# Antibody Fv mutations against a Bacteriovoracales DUF4174 domain-containing protein

Target, a DUF4174 domain-containing protein from Bacteriovoracales: MNSVILFSFLISGMLFSGEFRVIQCDETYHNLQSKVLKKNKFLAKDLKLQLQLKKEIQGCQLIGLDGGVKASSKKIFKLETLEALINSMPMRQAELREQGQNN

Starting Fv, numbered sequentially along each chain: VH: EVQLQQSGPGLVKPSQTLSLTCAISGDSITSKKFDDNWIRQSPSRGLEWLGRTLFLDVWFNDYAVSVKSRITINPDTSKNQFSLQLNSVTPEDTAVYYCARLVLRLYRAFLVSTKAVWGQGTMVTVSS VL: QAVVTQPASVSGSPGQSITISCTGTSSDVRGYNYISWYQQHPGKAPKLIIYEVSKRPSGISYRFSGSKSGNTASLTISGLQAEDEANYYCSSSISGLSFGGGTKVTVL

Backbone model:
């Protein structure tokens, strides 16, 4: 059994460092979800969304900045739904304060 | 009028699973723009939000960090109920447990609570 | 972290006005526009009395009012009555319910 390299652990930790929220979709919905995000690139970037292929699930799921599964859908996520859900999260509120948003 | 009725055992042994149910009358668990919450209250910690389930086109769950590894909240659309399961309980989980429904509205892309209905409370004691 | 702080107790005589503060202590403080207030009598569930800083649900007396200034929200009870003796909690409701420690109101 090959030993696990410490570098690999650090890379995995960086995936959950709180930089990005991840939408994971199966092969059926990955491209459709990509199109939804591209229709409003500014909002997708502001929400820190990244898309990943994950063949072992059905539909799509949303992974929060803390690495937890926050929602699952049998299809894609609508961007309006993502915005409302993400805005209800504590870490999203901290992001909005760092951006200097008020008023 | 919406009412929440709680049920479940009042005594649970350490290391076991605490299970409670909240039945909703006067509205559907799948009605849009509300969340269904579990909150507990003890003298040492006051009111403590544990988590919620929310239906907004999809089911969404959000759990307090302090219990995230042990908690599950499940909606049951066939019974118009939602449940709390808290695994591996200790005496520190002794509290009055409440369910609560908050009516939400969308305000500038934020979900904001506007109305609240609480269940009657269930005293749960974790003891040998 | 959305932490809010309340005084442990406030007292007043019948007919007086009292005010309970709810002060934010973190980067979530600017979300105080979403502050709610709950009243809880002994042995009973909390009851919502103010939402969105200053709005009253149907059936809540006009004696209860809410306001904000900077990072502090306030609940004011005017014309204090014996039945107002209870615990009062503020809550931020944007990121789940984040409760203050509660304020015991005593009617002298």
């Amino acid at each position: 059994m090959n030993s696990v390299i410490l570098f690999s652990f650090l890379i995995s930790g960086m995936l959950f460092s709180g930089e990005f929220r991840v939408i994971q979709c199966d092969e059926t919905y990955h491209n459709l979800q990509s199109k939804v995000l591209k229709k409003n690139k500014f909002l997708a970037k502001d929400l820190k969304l990244q898309l990943q292929l994950k063949k072992e699930i059905q539909g799509c799921q949303l992974i929060g900045l803390d690495g937890g599964v926050k929602a699952s859908s049998k299809k894609i996520f609508k961007l309006e739904t993502l915005e409302a859900l993400i805005n209800s999260m504590p870490m999203r509120q901290a992001e909005l304060r760092e951006q200097g948003q008020n008023n | 009028e919406v009412q929440l009725q709680q049920s479940g055992p009042g005594l649970v042994k350490p290391s076991q699973t605490l299970s409670l149910t909240c039945a909703i009358s006067g509205d559907s668990i799948t009605s849009k723009k509300f969340d269904d919450n579990w909150i507990r209250q003890s003298p040492s910690r006051g009111l403590e939000w544990l988590g919620r389930t929310l239906f907004l086109d999809v089911w969404f769950n959000d759990y307090a960090v302090s219990v995230k590894s042990r908690i599950t909240i499940n909606p049951d659309t066939s019974k118009n109920q939602f449940s709390l399961q808290l695994n591996s309980v200790t005496p520190e989980d002794t509290a009055v447990y409440y369910c609560a429904r908050l009516v939400l509205r969308l305000y500038r892309a934020f979900l904001v609570s506007t109305k609240a209905v609480w269940g009657q409370g269930t005293m749960v004691t974790v003891s040998s | 972290q959305a932490v809010v702080t309340q005084p442990a107790s406030v007292s007043g005589s019948p007919g007086q006005s009292i005010t309970i503060s709810c002060t934010g202590t973190s980067s979530d403080v600017r979300g105080y526009n979403y502050i709610s207030w709950y009243q809880q009598h002994p042995g009973k569930a909390p009851k919502l009395i103010i939402y969105e800083v200053s709005k009253r649900p149907s059936g809540i007396s006009y004696r209860f009012s809410g306001s904000k200034s900077g990072n502090t929200a306030s609940l004011t009870i005017s014309g204090l009555q014996a039945e107002d003796e209870a615990n009062y909690y503020c809550s931020s409701s944007i990121s789940g319910l984040s409760f203050g420690g509660g304020t015991k109101v005593t009617v002298l």

All structures and binding effects here were computed, and would need to be confirmed by experiment.

## Trial 1: VH p.Leu56Val and VL p.Ser95Asp

This pair ranked far lower than the starting design. VH Leu56, in CDR-H2, had packed against the target's helical Thr81 and Leu85, while VL Ser95, in CDR-L3, had grazed target Ser88, Met89 and Pro90. The variant had no reliable pose, so neither the shorter valine nor the added charge could be singled out.

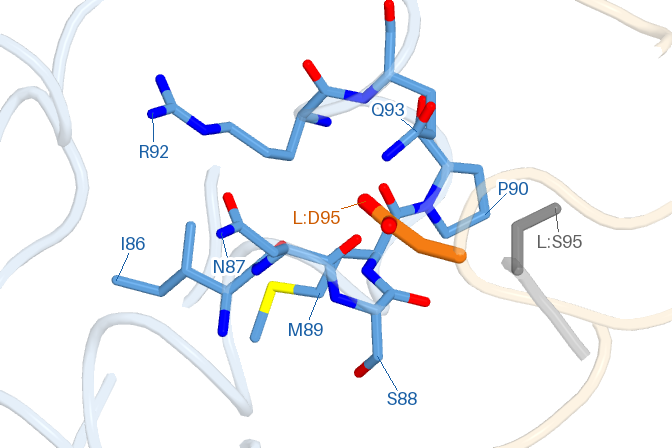
VL p.Ser95Asp laid onto the earlier pose near target Ser88, Met89 and Pro90, with the old side chain gray, the new one orange and the target blue. Each close-up shows one of several predicted models, with close polar atoms joined by dashes; the text goes by what most predictions agree on, which may be fewer bonds.

## Trial 2: VH p.Leu56His

Histidine here was predicted to stabilize the complex greatly. It kept contact with target Thr81 and exchanged Leu85 for Ala84. The pose shifted: VH Asp57 packed on target Thr81, and VL Asp28 formed a salt bridge with target Arg97. The flat, polar ring may have favored this seating, enough to offset lost CDR-H3 contacts with target Glu83 and Asn87 and the approach of VH Asp62 to the like-charged target Asp66. The mutation was carried forward.

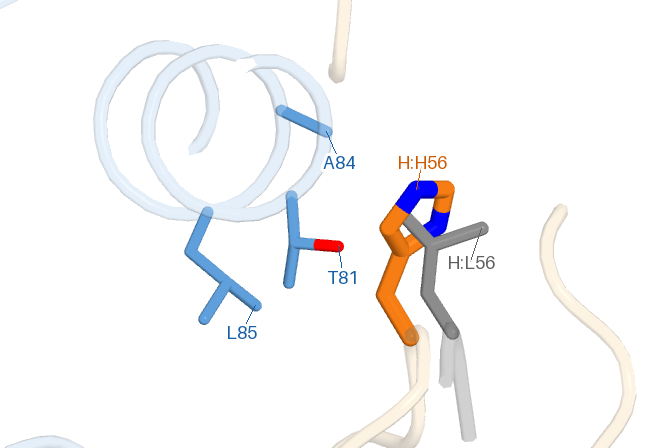
VH p.Leu56His beside target Thr81, Ala84 and Leu85.

## Trial 3: VL p.Ile94Ala

The mutation ranked lower than the best design so far. In CDR-L3, isoleucine had brushed target Pro90 and Arg97, whereas alanine only brushed Gln93. Although VH Phe110 and Leu111 gained packing, the larger side chain may have better supported this edge of the interface.

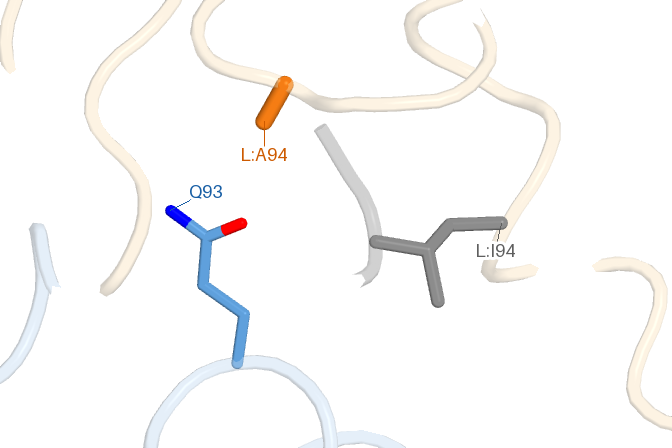
VL p.Ile94Ala near target Gln93.

## Trial 4: VL p.Asp28Arg

Reversing this CDR-L1 charge was predicted to be strongly deleterious. Aspartate had paired with target Arg97 despite lying near Glu98. Arginine paired with target Glu98 instead, and VL Arg30 lost its hydrogen bond to the backbone of target Arg97. The salt bridges were apparently not interchangeable, with Arg97 the more useful target partner.

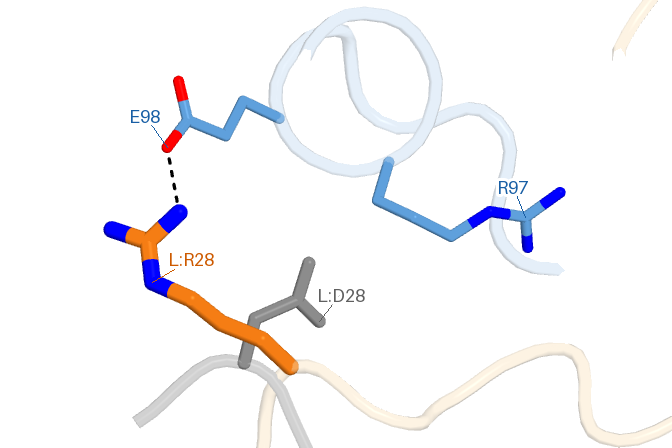
VL p.Asp28Arg beside target Arg97 and Glu98.

## Trial 5: VH p.Leu111Ile and VL p.Ser95Gly

Together these were predicted to destabilize the complex. VH position 111, in CDR-H3, had no steady target contact with either side chain, and VL Gly95 lost serine's light touch on target Pro90. Such small contact changes did not explain the result.

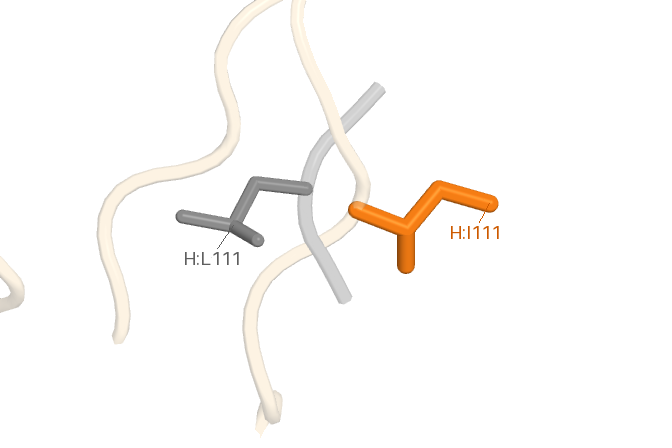
VH p.Leu111Ile, with no target residue close enough to be drawn.

## Trial 6: VH p.Leu54Gln and VH p.Leu106Tyr

The double mutant ranked lower. In CDR-H2, VH Gln54 grazed target Leu85 and Ser88, as leucine had. In CDR-H3, VH Tyr106 packed on target Ser88, replacing light contacts with Ala84, Asn87 and Ser88, and the loop gained hydrogen bonds to target Gln93 and Arg97. These gains left the drop unexplained, though polar glutamine may have been a poor neighbor for target Leu85.

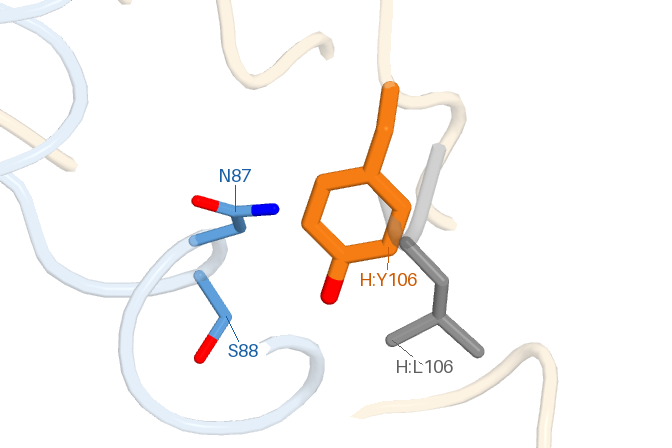
VH p.Leu106Tyr beside target Asn87 and Ser88.

## Trial 7: VH p.Ala109Gly and VL p.Tyr32Ser

These mutations were predicted to be deleterious. Neither original residue had steadily touched the target. Afterward, VH Gly109 in CDR-H3 skimmed target Leu96, and VL Ser32 in CDR-L1 skimmed Arg97. The pose moved, and VL Asp28 and Arg30 lost their bonds to target Arg97, a plausible cost that could not be assigned to either mutation.

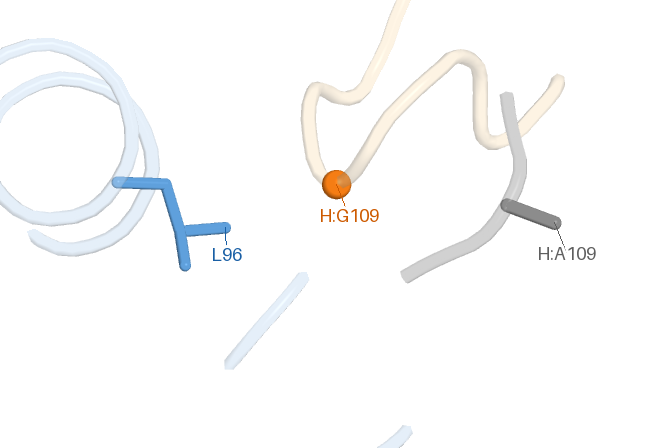
VH p.Ala109Gly near target Leu96.

## Trial 8: VH p.Tyr107Glu and VL p.Arg30Gly

A large destabilization of the complex was predicted for this pair. VL Arg30 had hydrogen-bonded to the backbone of target Arg97 and packed on Arg97 and Gln101, while VH Tyr107 in CDR-H3 had grazed target Asn87. Neither replacement held a steady contact, and the shifted pose lacked the VL Asp28 salt bridge. Losing the CDR-L1 hold on target Arg97 probably contributed.

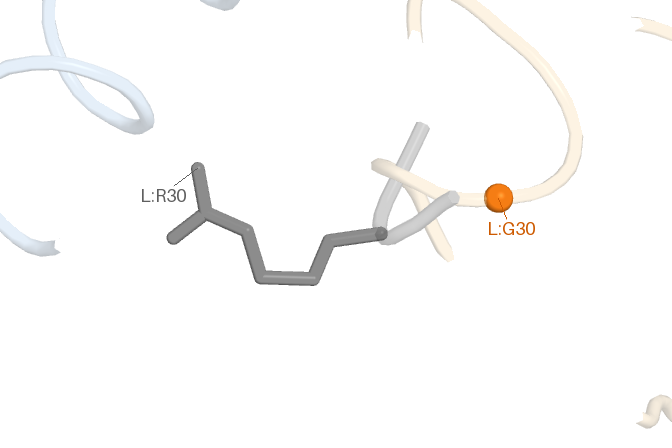
VL p.Arg30Gly, with no target residue near enough to be drawn.

## Trial 9: VH p.Arg52Thr and VH p.Asp57Asn

This CDR-H2 variant ranked much lower, and its pose was uncertain. VH Arg52 had hydrogen-bonded to the backbone of target Ser88, and VH Asp57 had bonded to and packed on target Thr81. Threonine lacks arginine's reach and asparagine lacks aspartate's charge, so either could have weakened the hold on this helix.

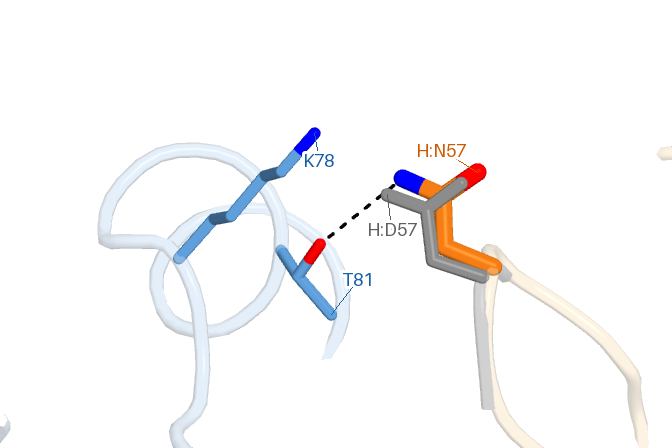
VH p.Asp57Asn near target Lys78 and Thr81.

## Trial 10: VH p.Leu106Tyr and VL p.Asp28Arg

The combination was predicted to be highly deleterious. VH Tyr106 packed on target Asn87, and VH Asp62 no longer lay close to target Asp66, but VL Arg28 again paired with target Glu98 in place of Arg97. That charge reversal had ranked far lower alone and could account for the result.

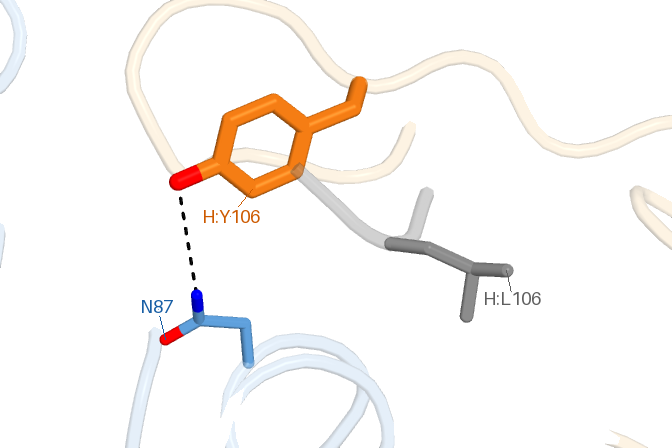
VH p.Leu106Tyr beside target Asn87.

## Trial 11: VH p.Ala109Gly and VH p.Leu111Ile

Paired, these CDR-H3 mutations were predicted to be beneficial. Neither position had held a steady contact. Now the VH Gly109 backbone hydrogen-bonded to target Gln93 and Arg97, and VH Ile111 packed on target Ser88, Met89, Pro90 and Gln93. VH Phe110 added a backbone bond to target Gln93 and VH Leu106 packed on Asn87, although VL Arg30 lost its bond to target Arg97.

Glycine's flexibility may have let the loop settle where branched isoleucine could fit. Each mutation had ranked lower with a different partner, which suggested cooperation, though neither was tried alone. Both were carried forward.

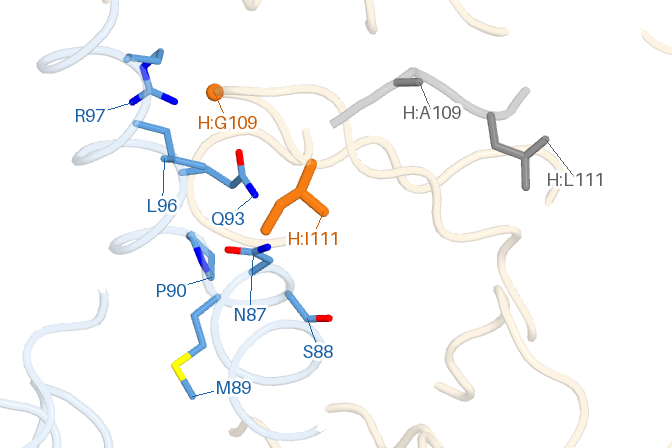
VH p.Ala109Gly and VH p.Leu111Ile among target Ser88, Met89, Pro90, Gln93 and Arg97.

## Trial 12: VH p.Tyr107Glu and VH p.Phe110Leu

This variant ranked far below the best design so far. VH Phe110 had packed on target Arg97 and bonded through its backbone to Gln93, whereas leucine merely grazed Gln93. VH Glu107 lost tyrosine's light contact with that same target residue. Despite gains elsewhere, VH Leu106, Gly109 and Ile111 all lost contacts, suggesting that CDR-H3 had loosened.

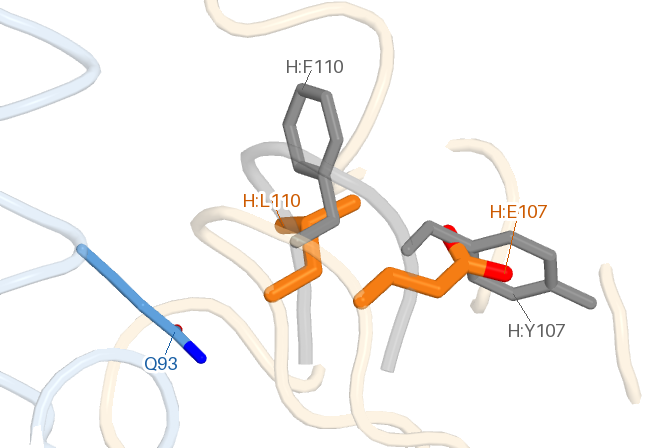
VH p.Tyr107Glu and VH p.Phe110Leu near target Gln93.

## Trial 13: VH p.Asp57Gly and VH p.Ile111Met

These mutations were predicted to destabilize the complex severely. VH Gly57 had no side chain to engage target Thr81. VH Met111 kept target Ser88 and Gln93, adding a backbone bond to the latter, but no longer packed on Met89 or Pro90. VH Gly109 and Phe110 also lost their bonds to target Gln93. With both loops disturbed, the cost could not be divided.

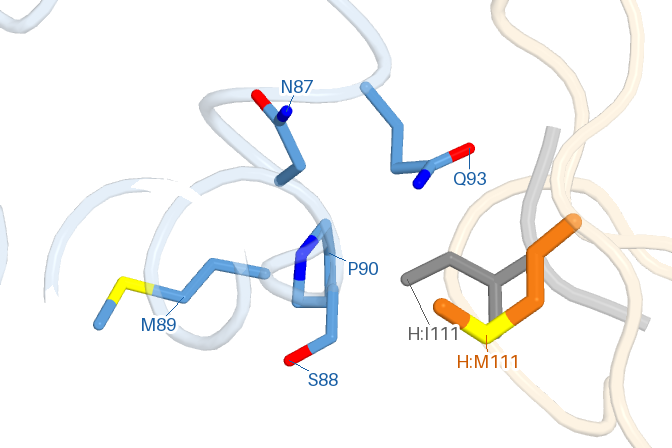
VH p.Ile111Met near target Ser88, Met89, Pro90 and Gln93.

## Trial 14: VH p.His56Phe and VH p.Ile111Leu

The pair ranked lower. VH Phe56 added target Leu85 to histidine's contacts, while VH Leu111 left the patch around target Pro90 for Ala84. In the shifted pose, VH Lys68 gained a salt bridge with target Asp66, and CDR-H3 gained contacts with Asn87. However, VH Arg52 lost its bond to target Ser88, and VH Asn61 and Asp62 lost their backbone bond and salt bridge, respectively, to target Lys70. Those losses apparently outweighed the gains.

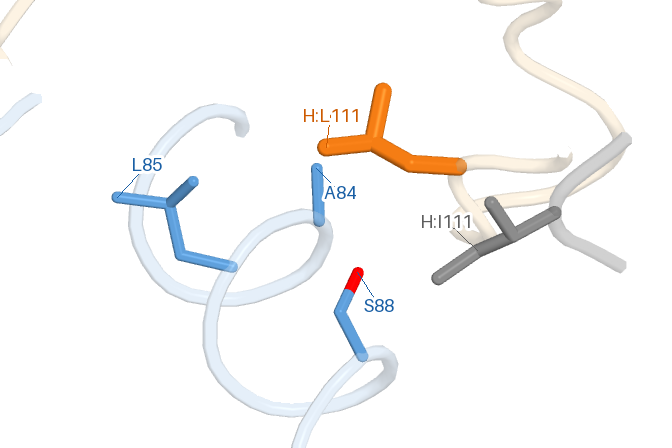
VH p.Ile111Leu near target Ala84, Leu85 and Ser88.

## Trial 15: VH p.Asp57Ser and VH p.Val58Gly

Shortening these CDR-H2 neighbors was predicted to be very deleterious, and no dependable pose emerged. VH Asp57 had engaged target Thr81, and VH Val58 had packed on Ser73 in a target strand and Phe77 in a target loop. Removing a carboxylate and a hydrophobic contact together may have left too little to seat CDR-H2.

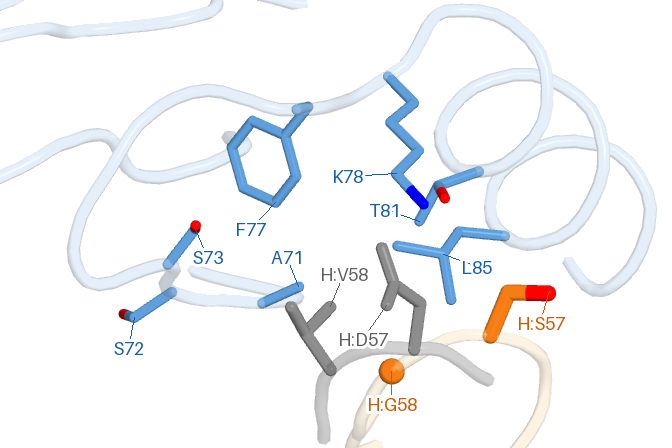
VH p.Asp57Ser and VH p.Val58Gly laid onto the earlier pose near target Ser73, Phe77 and Thr81.

## Trial 16: VH p.Phe110Leu and VL p.Ile94Ala

Destabilization of the complex was predicted for this combination. VH Leu110 packed on target Leu96 and Arg97 but lacked the backbone bond to Gln93, and VL Ala94 made no steady contact. VH Ile111 gained a backbone bond to target Gln93, which seemingly did not make up for VH Lys68, Leu106 and Gly109 losing contacts with target Asp66, Asn87 and Arg97, respectively.

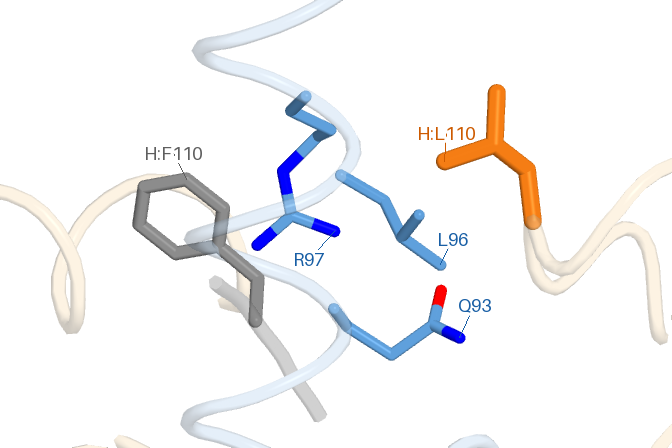
VH p.Phe110Leu near target Gln93, Leu96 and Arg97.

## Trial 17: VH p.Phe110Leu

Alone, this mutation ranked far lower. Leucine packed on target Gln93 and Leu96 rather than Arg97. The backbone bonds from VH positions 109 and 110 disappeared, as did VH Leu106's packing on target Asn87. The aromatic ring probably helped position the whole loop against the target. The contacts did not clearly explain the milder drop in trial 16.

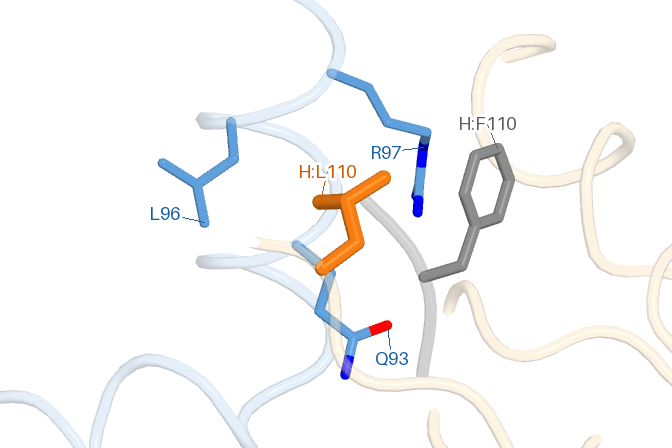
VH p.Phe110Leu beside target Gln93, Leu96 and Arg97.

## Trial 18: VH p.Leu54Phe and VL p.Gly96Leu

This pair ranked higher than the best design so far. VH Phe54 packed on target Leu85 and Ser88, which leucine had only grazed, while VL Leu96 in CDR-L3 brushed target Pro90 much as glycine had. The broader ring filling space against the helix was a plausible explanation, but neither mutation was isolated. Both were kept.

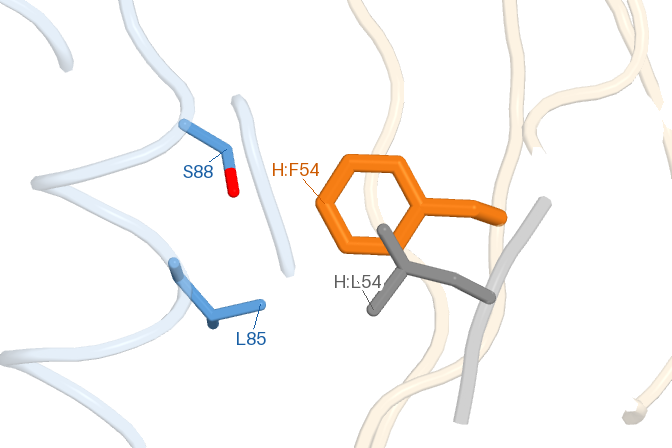
VH p.Leu54Phe beside target Leu85 and Ser88.

## The resulting design

The best design overall came from trial 18: VH: EVQLQQSGPGLVKPSQTLSLTCAISGDSITSKKFDDNWIRQSPSRGLEWLGRTFFHDVWFNDYAVSVKSRITINPDTSKNQFSLQLNSVTPEDTAVYYCARLVLRLYRGFIVSTKAVWGQGTMVTVSS VL: QAVVTQPASVSGSPGQSITISCTGTSSDVRGYNYISWYQQHPGKAPKLIIYEVSKRPSGISYRFSGSKSGNTASLTISGLQAEDEANYYCSSSISLLSFGGGTKVTVL

It carried VH p.Leu54Phe, p.Leu56His, p.Ala109Gly and p.Leu111Ile, plus VL p.Gly96Leu. It ranked far higher than the starting design, and its interface was predicted with confidence.

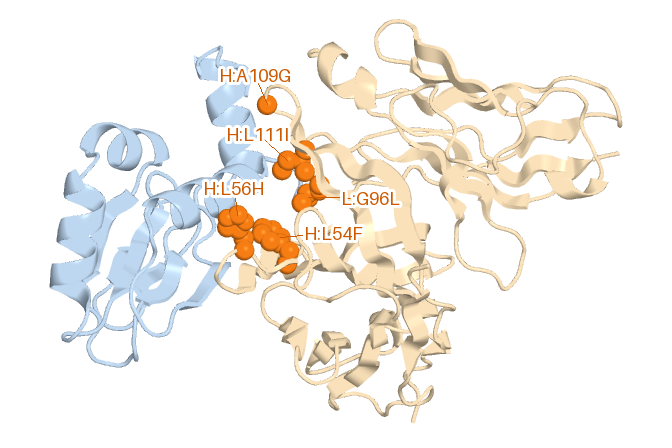
The final complex, with the target pale blue, the binder pale orange and side chains that differ from the start as orange spheres.

## What the predictions favored for this target

Along the target helix from Thr81 to Ser88, the predictions favored histidine at VH 56 against Thr81 and Ala84 and, less certainly, phenylalanine at VH 54 against Leu85 and Ser88. VH Asp57 and Arg52 supplied hydrogen bonds at either end.

Beside that helix, hydrophobic VH Val58 covered target Ser73 and Phe77, and VH Phe60 covered Lys70, Leu85 and Met89. Target Lys70 also paired with the VH Asn61 backbone and acidic VH Asp62, while VH Lys68 bonded to the backbone of target Asp66. Of these binder positions, only VH 58 was varied.

In CDR-H3, the favored combination was flexible VH Gly109, aromatic Phe110 and branched Ile111. It placed backbone groups against target Gln93 and Arg97 and a hydrophobic side chain over Met89 and Pro90, with VH Leu106 resting on target Asn87.

Single mutations argued against arginine in place of VL Asp28, alanine at VL 94 and leucine at VH 110, although the two VL positions were not among the final design's main contacts. Replacing VH Arg52, Asp57, Val58 or Tyr107, or VL Arg30, was also disfavored, though only in paired mutations. Added contacts were a poor guide when they came at the expense of the bonds to target Lys70, Ser88, Gln93 or Arg97.